# Fitting a minibinder to a LIM domain protein

The surface this binder covers is mostly loop, with a few strand residues alongside, and it mixes hydrophobic side chains with arginines. It belongs to a LIM zinc-binding domain-containing protein from Janthinobacterium.

Target sequence: MPLDNRQADAAMPALVLLEIDPAVVVNGERHDDVYVAEDVRTYGAMRETCPMCIGKHLQLVLRQKDVRLAHLFCANCTRCYDARFADGSSALNY

Starting binder, 94 residues: GLKINKIYEIGKAFLIIEFNEAPALVFERNGDEIYANLSDDKPFEKFPKELRDFIKKLVDEGYKPISKEDKKKLLELLKKYGKNFDKLEKFLLQ

Here is the predicted structure of the unmutated complex.
Amino acid sequence: MPLDNRQADAAMPALVLLEIDPAVVVNGERHDDVYVAEDVRTYGAMRETCPMCIGKHLQLVLRQKDVRLAHLFCANCTRCYDARFADGSSALNY
Amino acid sequence: GLKINKIYEIGKAFLIIEFNEAPALVFERNGDEIYANLSDDKPFEKFPKELRDFIKKLVDEGYKPISKEDKKKLLELLKKYGKNFDKLEKFLLQ
């Protein structure tokens, strides 16, 4: 297997993504093994990309008007994620 | 006219500026770097031209961190539309 001689050297902490059920994040319906999201309001594309979709940046979504329940959403495959710092604390909640 | 309704944080990684008639402006912190994006629920054209052109620059480079100069310019532009920027200033410059 050919190897690229470049080394990945992450100087910045990355968020840890934890997949969660899209039904608790966005409204929608489950069809077979796919969740089809409906009426999703997003707060734009974040730096983090979907682990399952090459090159697709995750969208920040707020579950409720009360604003304290935020998650990341892939508009390509509808998978949803919570985000944590390396120390396990939440990046998206208080 | 355009005005800021509120400025609030989501966890430690995000800050959101809600406007009365334009999309929310969303900032993501990743380490020392800050990135900008927009919500998708209101027309971008509601931003006044000078602010709109500057926001478009930041969002089109959304996968690049906001420069120190652009952070200062953004703060100056936003002061026309609201008050109480202490949270935003700390978020952007710390």

All structures and binding outcomes here are predictions from a modeled interface, not measurements. Each mutant is compared with the template, the best design so far. Residues belong to the binder unless marked as the target's.

## 1. D40P

Q: Loop residue D40 hydrogen-bonds to the backbone and side chain of target T42. Would D40P be preferred over the template?

A: No, neither is predicted to bind better, and the template stays. Proline only grazes target T42 and G44. New hydrogen bonds, from Y8 to target Y43 and K12 to target A91, may offset the loss.

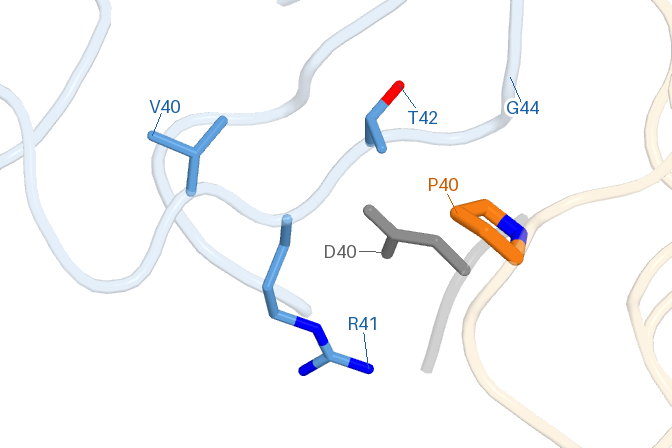
D40P near target T42 and G44, with the old side chain gray, the new one orange and target residues blue. Only one of the repeated predictions is pictured each time, with dashes for its possible hydrogen bonds; the text follows the consensus of the predictions, so the two can differ.

## 2. Y35F/D40Y/Y63H

Q: Y35 in strand 4 touches target R47, D40 bonds to target T42, and loop residue Y63 lies against target R47 and H57. Is Y35F/D40Y/Y63H a stronger binder?

A: No, it is predicted to be far weaker. No reliable bound arrangement emerges, and the blame cannot be assigned to one substitution.

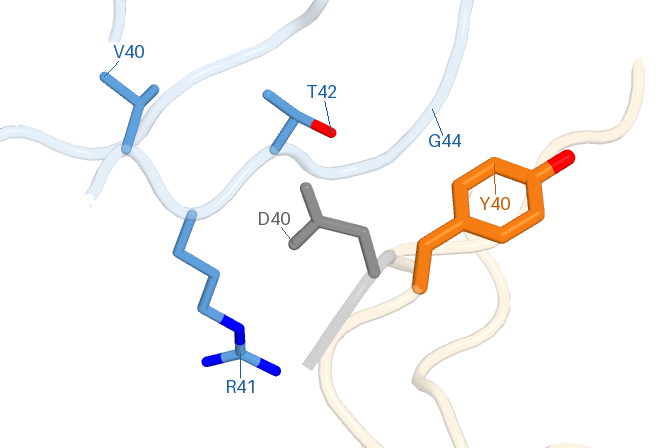
D40Y, laid onto the template's pose, near target R41 and T42.

## 3. Y63H

Q: Y63 rests on target R47 and H57. Does Y63H alone impair binding?

A: No, it improves predicted binding and joins the template. Histidine only brushes target R47, so the contacts do not explain the gain.

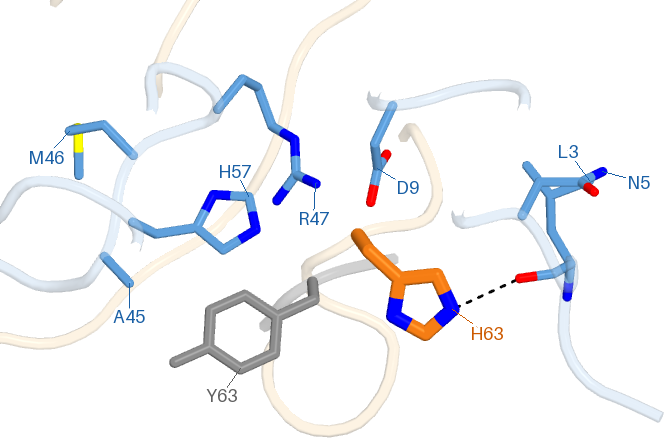
Y63H near target R47 and H57.

## 4. V26L

Q: V26 in strand 3 sits against target Y43. Does V26L compromise binding?

A: Yes, the prediction is much worse, with no dependable placement. Leucine may be too long for this spot, or suit the strand less well than valine.

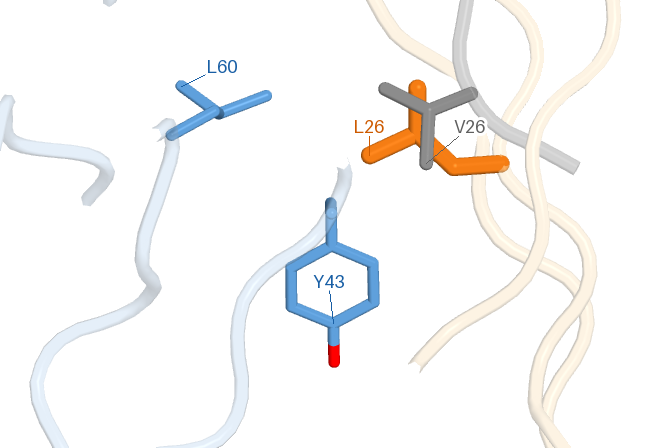
V26L near target Y43 and L60.

## 5. E28K

Q: E28 in strand 3 touches target M46 and R47, bonds to the latter's backbone, and lies near target E48. Would E28K be preferred?

A: Yes, it is predicted to bind far better and becomes the template. Lysine still touches target M46, while Y8 gains target L62 and K12 gains a backbone hydrogen bond with target Y94. Removing repulsion from target E48 probably contributes.

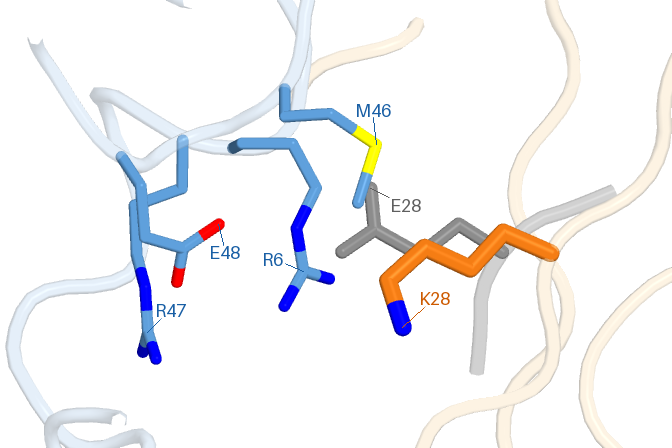
E28K near target M46, R47 and E48.

## 6. Y8Q/E9D/D40V

Q: In strand 1, Y8 contacts target L62 and R68, and E9 skims that arginine; D40 holds target T42. Is Y8Q/E9D/D40V a stronger binder?

A: No, computed binding is far weaker, and the pose is uncertain. Losing aromatic packing or loop hydrogen bonds could each matter.

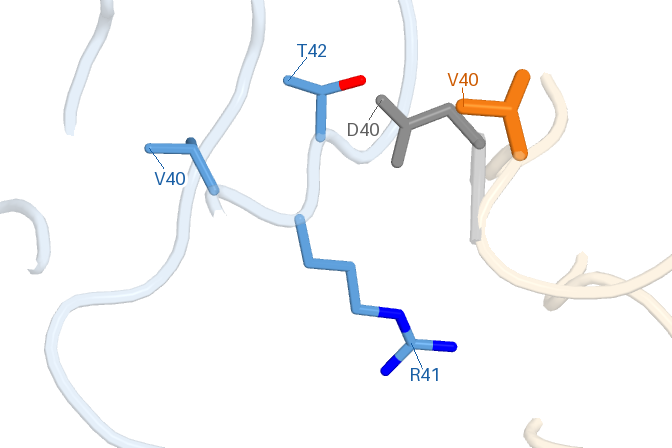
D40V, laid onto the template's pose, near target R41 and T42.

## 7. A13K

Q: A13 in strand 2 lies against target Y94. Does A13K impair binding?

A: Yes, predicted binding is severely impaired. No convincing pose emerges, perhaps because a long, charged side chain cannot fit where a methyl group does.

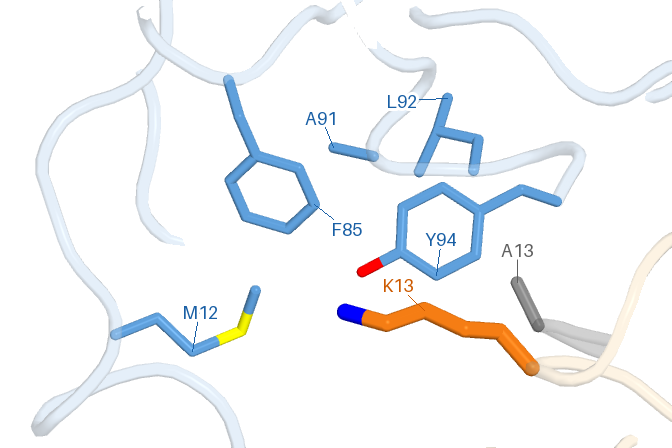
A13K near target A91, L92 and Y94.

## 8. E33D

Q: E33 in strand 4 has no lasting target contact. Does E33D compromise binding?

A: No, it is predicted to match the template, which stays. Aspartate makes no steady contact either and keeps the charge, which likely explains the tolerance.

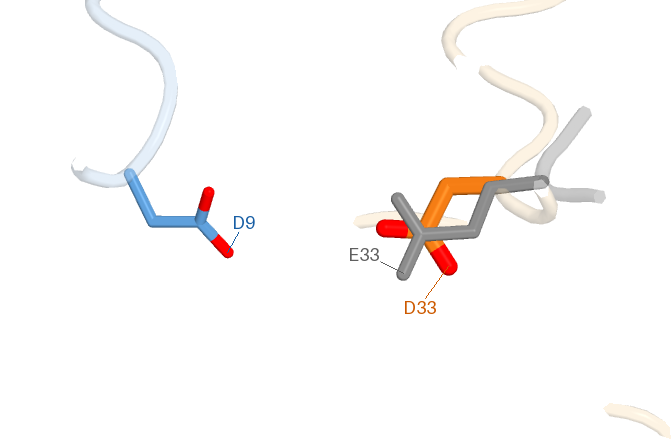
E33D near target D9.

## 9. A36Q

Q: A36, also in strand 4, makes no steady target contact. Would A36Q be preferred?

A: No, the template is predicted to bind far better. Glutamine does not engage the target either, but other contacts shift: Y8 trades target R68 for V67, N37 loses packing with target G44, and S39 loses its bond to target R41. The added bulk may disturb the binder's own fold.

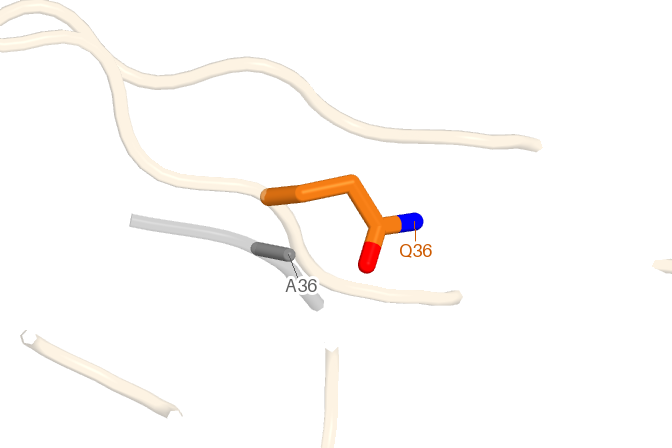
A36Q, with no target residue close enough to draw.

## 10. L38P

Q: L38 in strand 4 shares a backbone hydrogen bond with target G44. Is L38P a stronger binder?

A: No, it is modeled as far weaker and cannot be placed reliably. Proline lacks a backbone NH and probably disrupts the strand and its pairing.

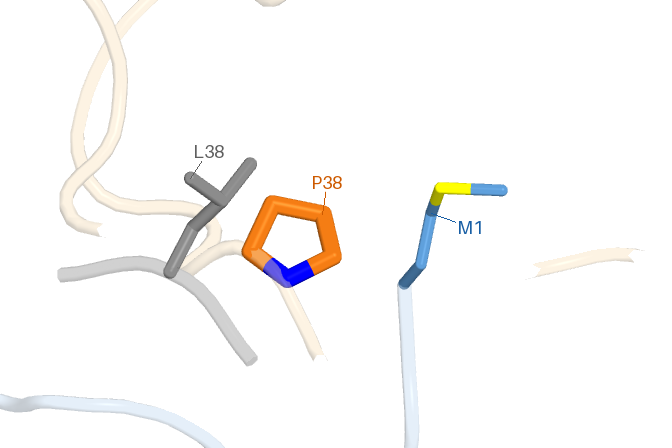
L38P near target M1.

## 11. D40L

Q: D40 grips target T42 through hydrogen bonds. Does D40L impair binding?

A: Yes, predicted binding drops sharply, leaving the pose unsettled. Leucine cannot make aspartate's side-chain bonds. Neither could proline in an earlier template, but its rigidity may have helped shape the loop.

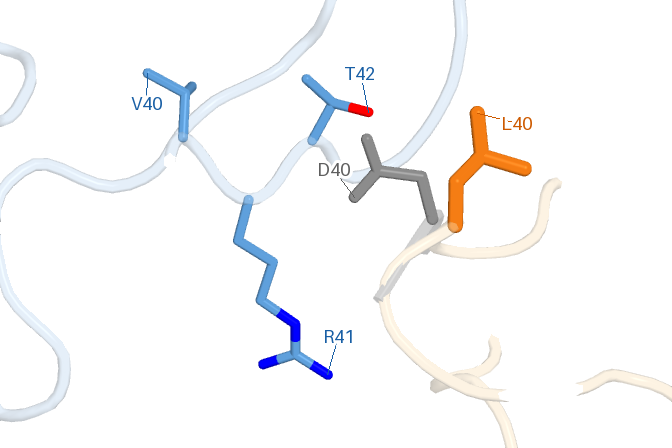
D40L, laid onto the template's pose, near target R41 and T42.

## 12. K28L

Q: K28 leans on target M46. Does K28L compromise binding?

A: Yes, the predicted loss is large. Leucine keeps that contact, although Y8 loses target L62. This suggests that lysine's charged tip matters, beyond simply replacing an acid.

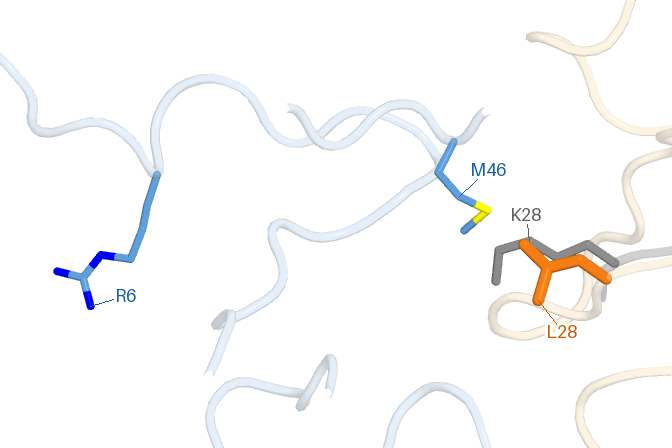
K28L near target R6 and M46.

## 13. K12P

Q: Loop residue K12 touches target Y94, and their backbones share a hydrogen bond. Would K12P be preferred?

A: No, the template is expected to bind far better. The mutant has no trustworthy pose; proline may prevent the backbone pairing.

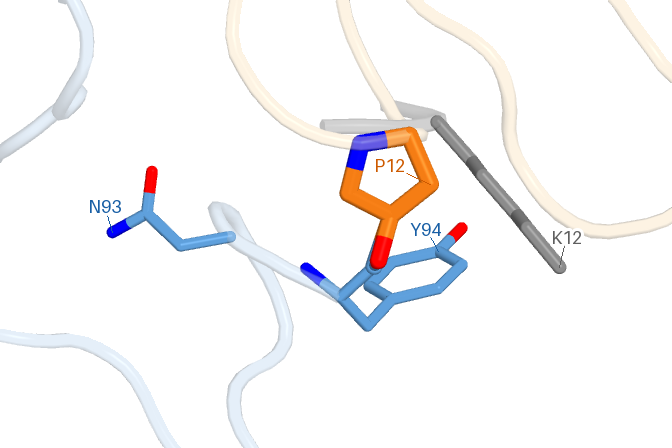
K12P near target N93 and Y94.

## 14. K12I

Q: K12I replaces the same partner of target Y94 but retains a backbone NH. Is this mutant a stronger binder?

A: No, it is predicted to be far weaker. Isoleucine touches target Y94 without the hydrogen bond, and N37 loses its bond to target A45. Branching near the backbone may distort the loop.

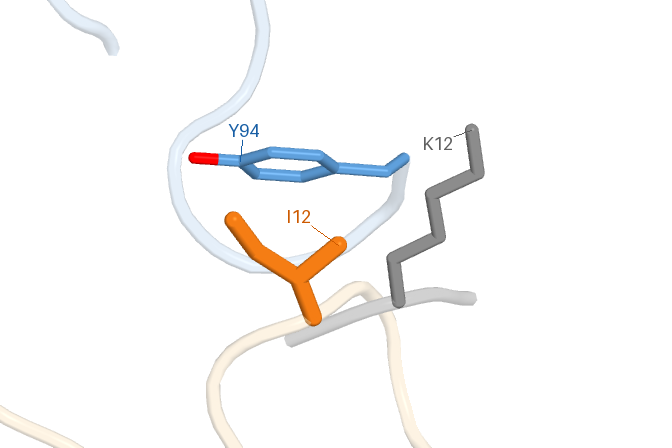
K12I near target Y94.

## 15. Y8Q/I10W/G62Y

Q: In strand 1, Y8 and I10 both contact target L62 and R68, and I10 also reaches target A70. Loop residue G62 has no steady partner. Does Y8Q/I10W/G62Y impair binding?

A: Yes, modeled binding suffers greatly. Q8 only grazes target R68, W10 meets target L62, R68 and L69, and Y62 stays unengaged. Altered packing along strand 1 is a plausible cause, but no substitution is isolated.

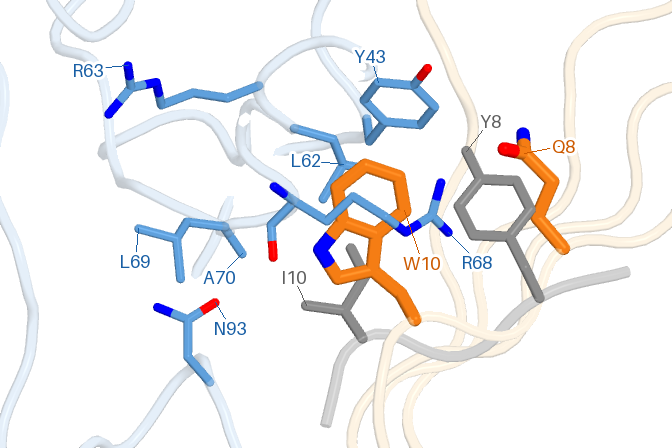
I10W and Y8Q near target L62, R68, L69 and A70.

## 16. K6E/E33D/H63F

Q: K6 in strand 1 sits near the like charge of target R68, while E33 and H63 lack steady contacts. Does K6E/E33D/H63F compromise binding?

A: No, it is a predicted improvement, and all three substitutions join the template. E6 forms a salt bridge with target R68, and F63 nestles against target A45, M46, R47 and H57. K28 gains hydrogen bonds to the backbone of target Y43, G44 and A45. Charge pairing and aromatic packing may both help, but their shares are unknown; E33D alone was neutral.

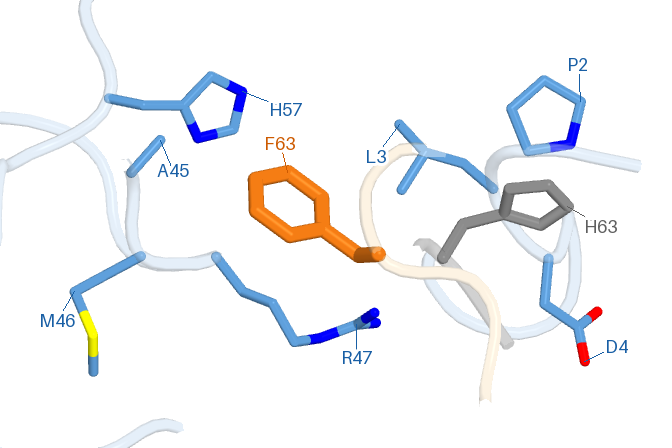
H63F near target A45, M46, R47 and H57.

## 17. E6Y

Q: E6 pairs with target R68. Would E6Y be preferred?

A: No, the template is predicted to bind far better. Tyrosine scarcely reaches target R68, and K28 loses its bonds to target Y43 and G44. The salt bridge probably helps seat the binder.

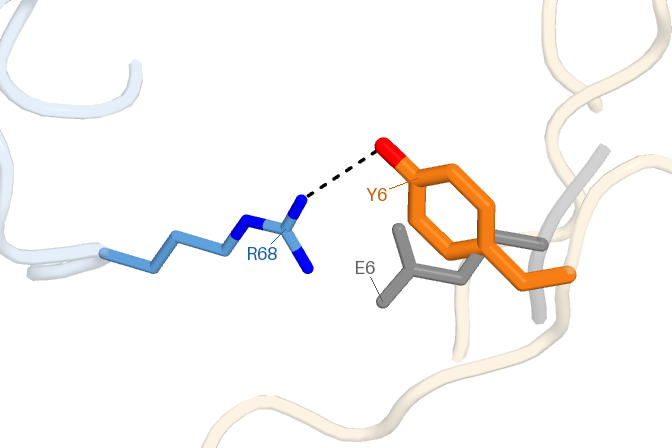
E6Y near target R68.

## What this target wants

The best design is mutant 16, which carries K6E/E28K/E33D/Y63F relative to the start. It is predicted to bind far better than the starting binder, with a confidently modeled interface.

Final sequence: GLKINEIYEIGKAFLIIEFNEAPALVFKRNGDDIYANLSDDKPFEKFPKELRDFIKKLVDEGFKPISKEDKKKLLELLKKYGKNFDKLEKFLLQ

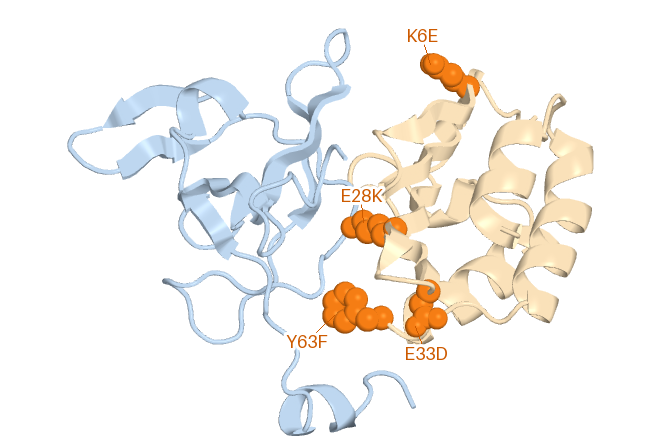
The final complex, with the target pale blue, the binder pale orange and side chains that differ from the start as orange spheres.

The predictions favor matched charges: an acid at position 6 facing target R68, and lysine at 28, where it can bond to the target's loop backbone. E18 and D41 form salt bridges with target R41, though neither was varied.

They also favor snug packing, with valine at 26 against target Y43 and alanine at 13 against target Y94. Y8, I10, F14 and I16 supply further hydrophobic contact. Phenylalanine fits at 63, although its own contribution is not isolated.

Hydrogen bonding appears to hold the loops, favoring lysine at 12 beside target Y94 and aspartate at 40 beside target T42, where proline was also tolerated in the starting design. The predictions disfavor extra bulk at 13, 26 and 36, proline at 12 or 38, isoleucine at 12, leucine at 28 or 40, and tyrosine at 6.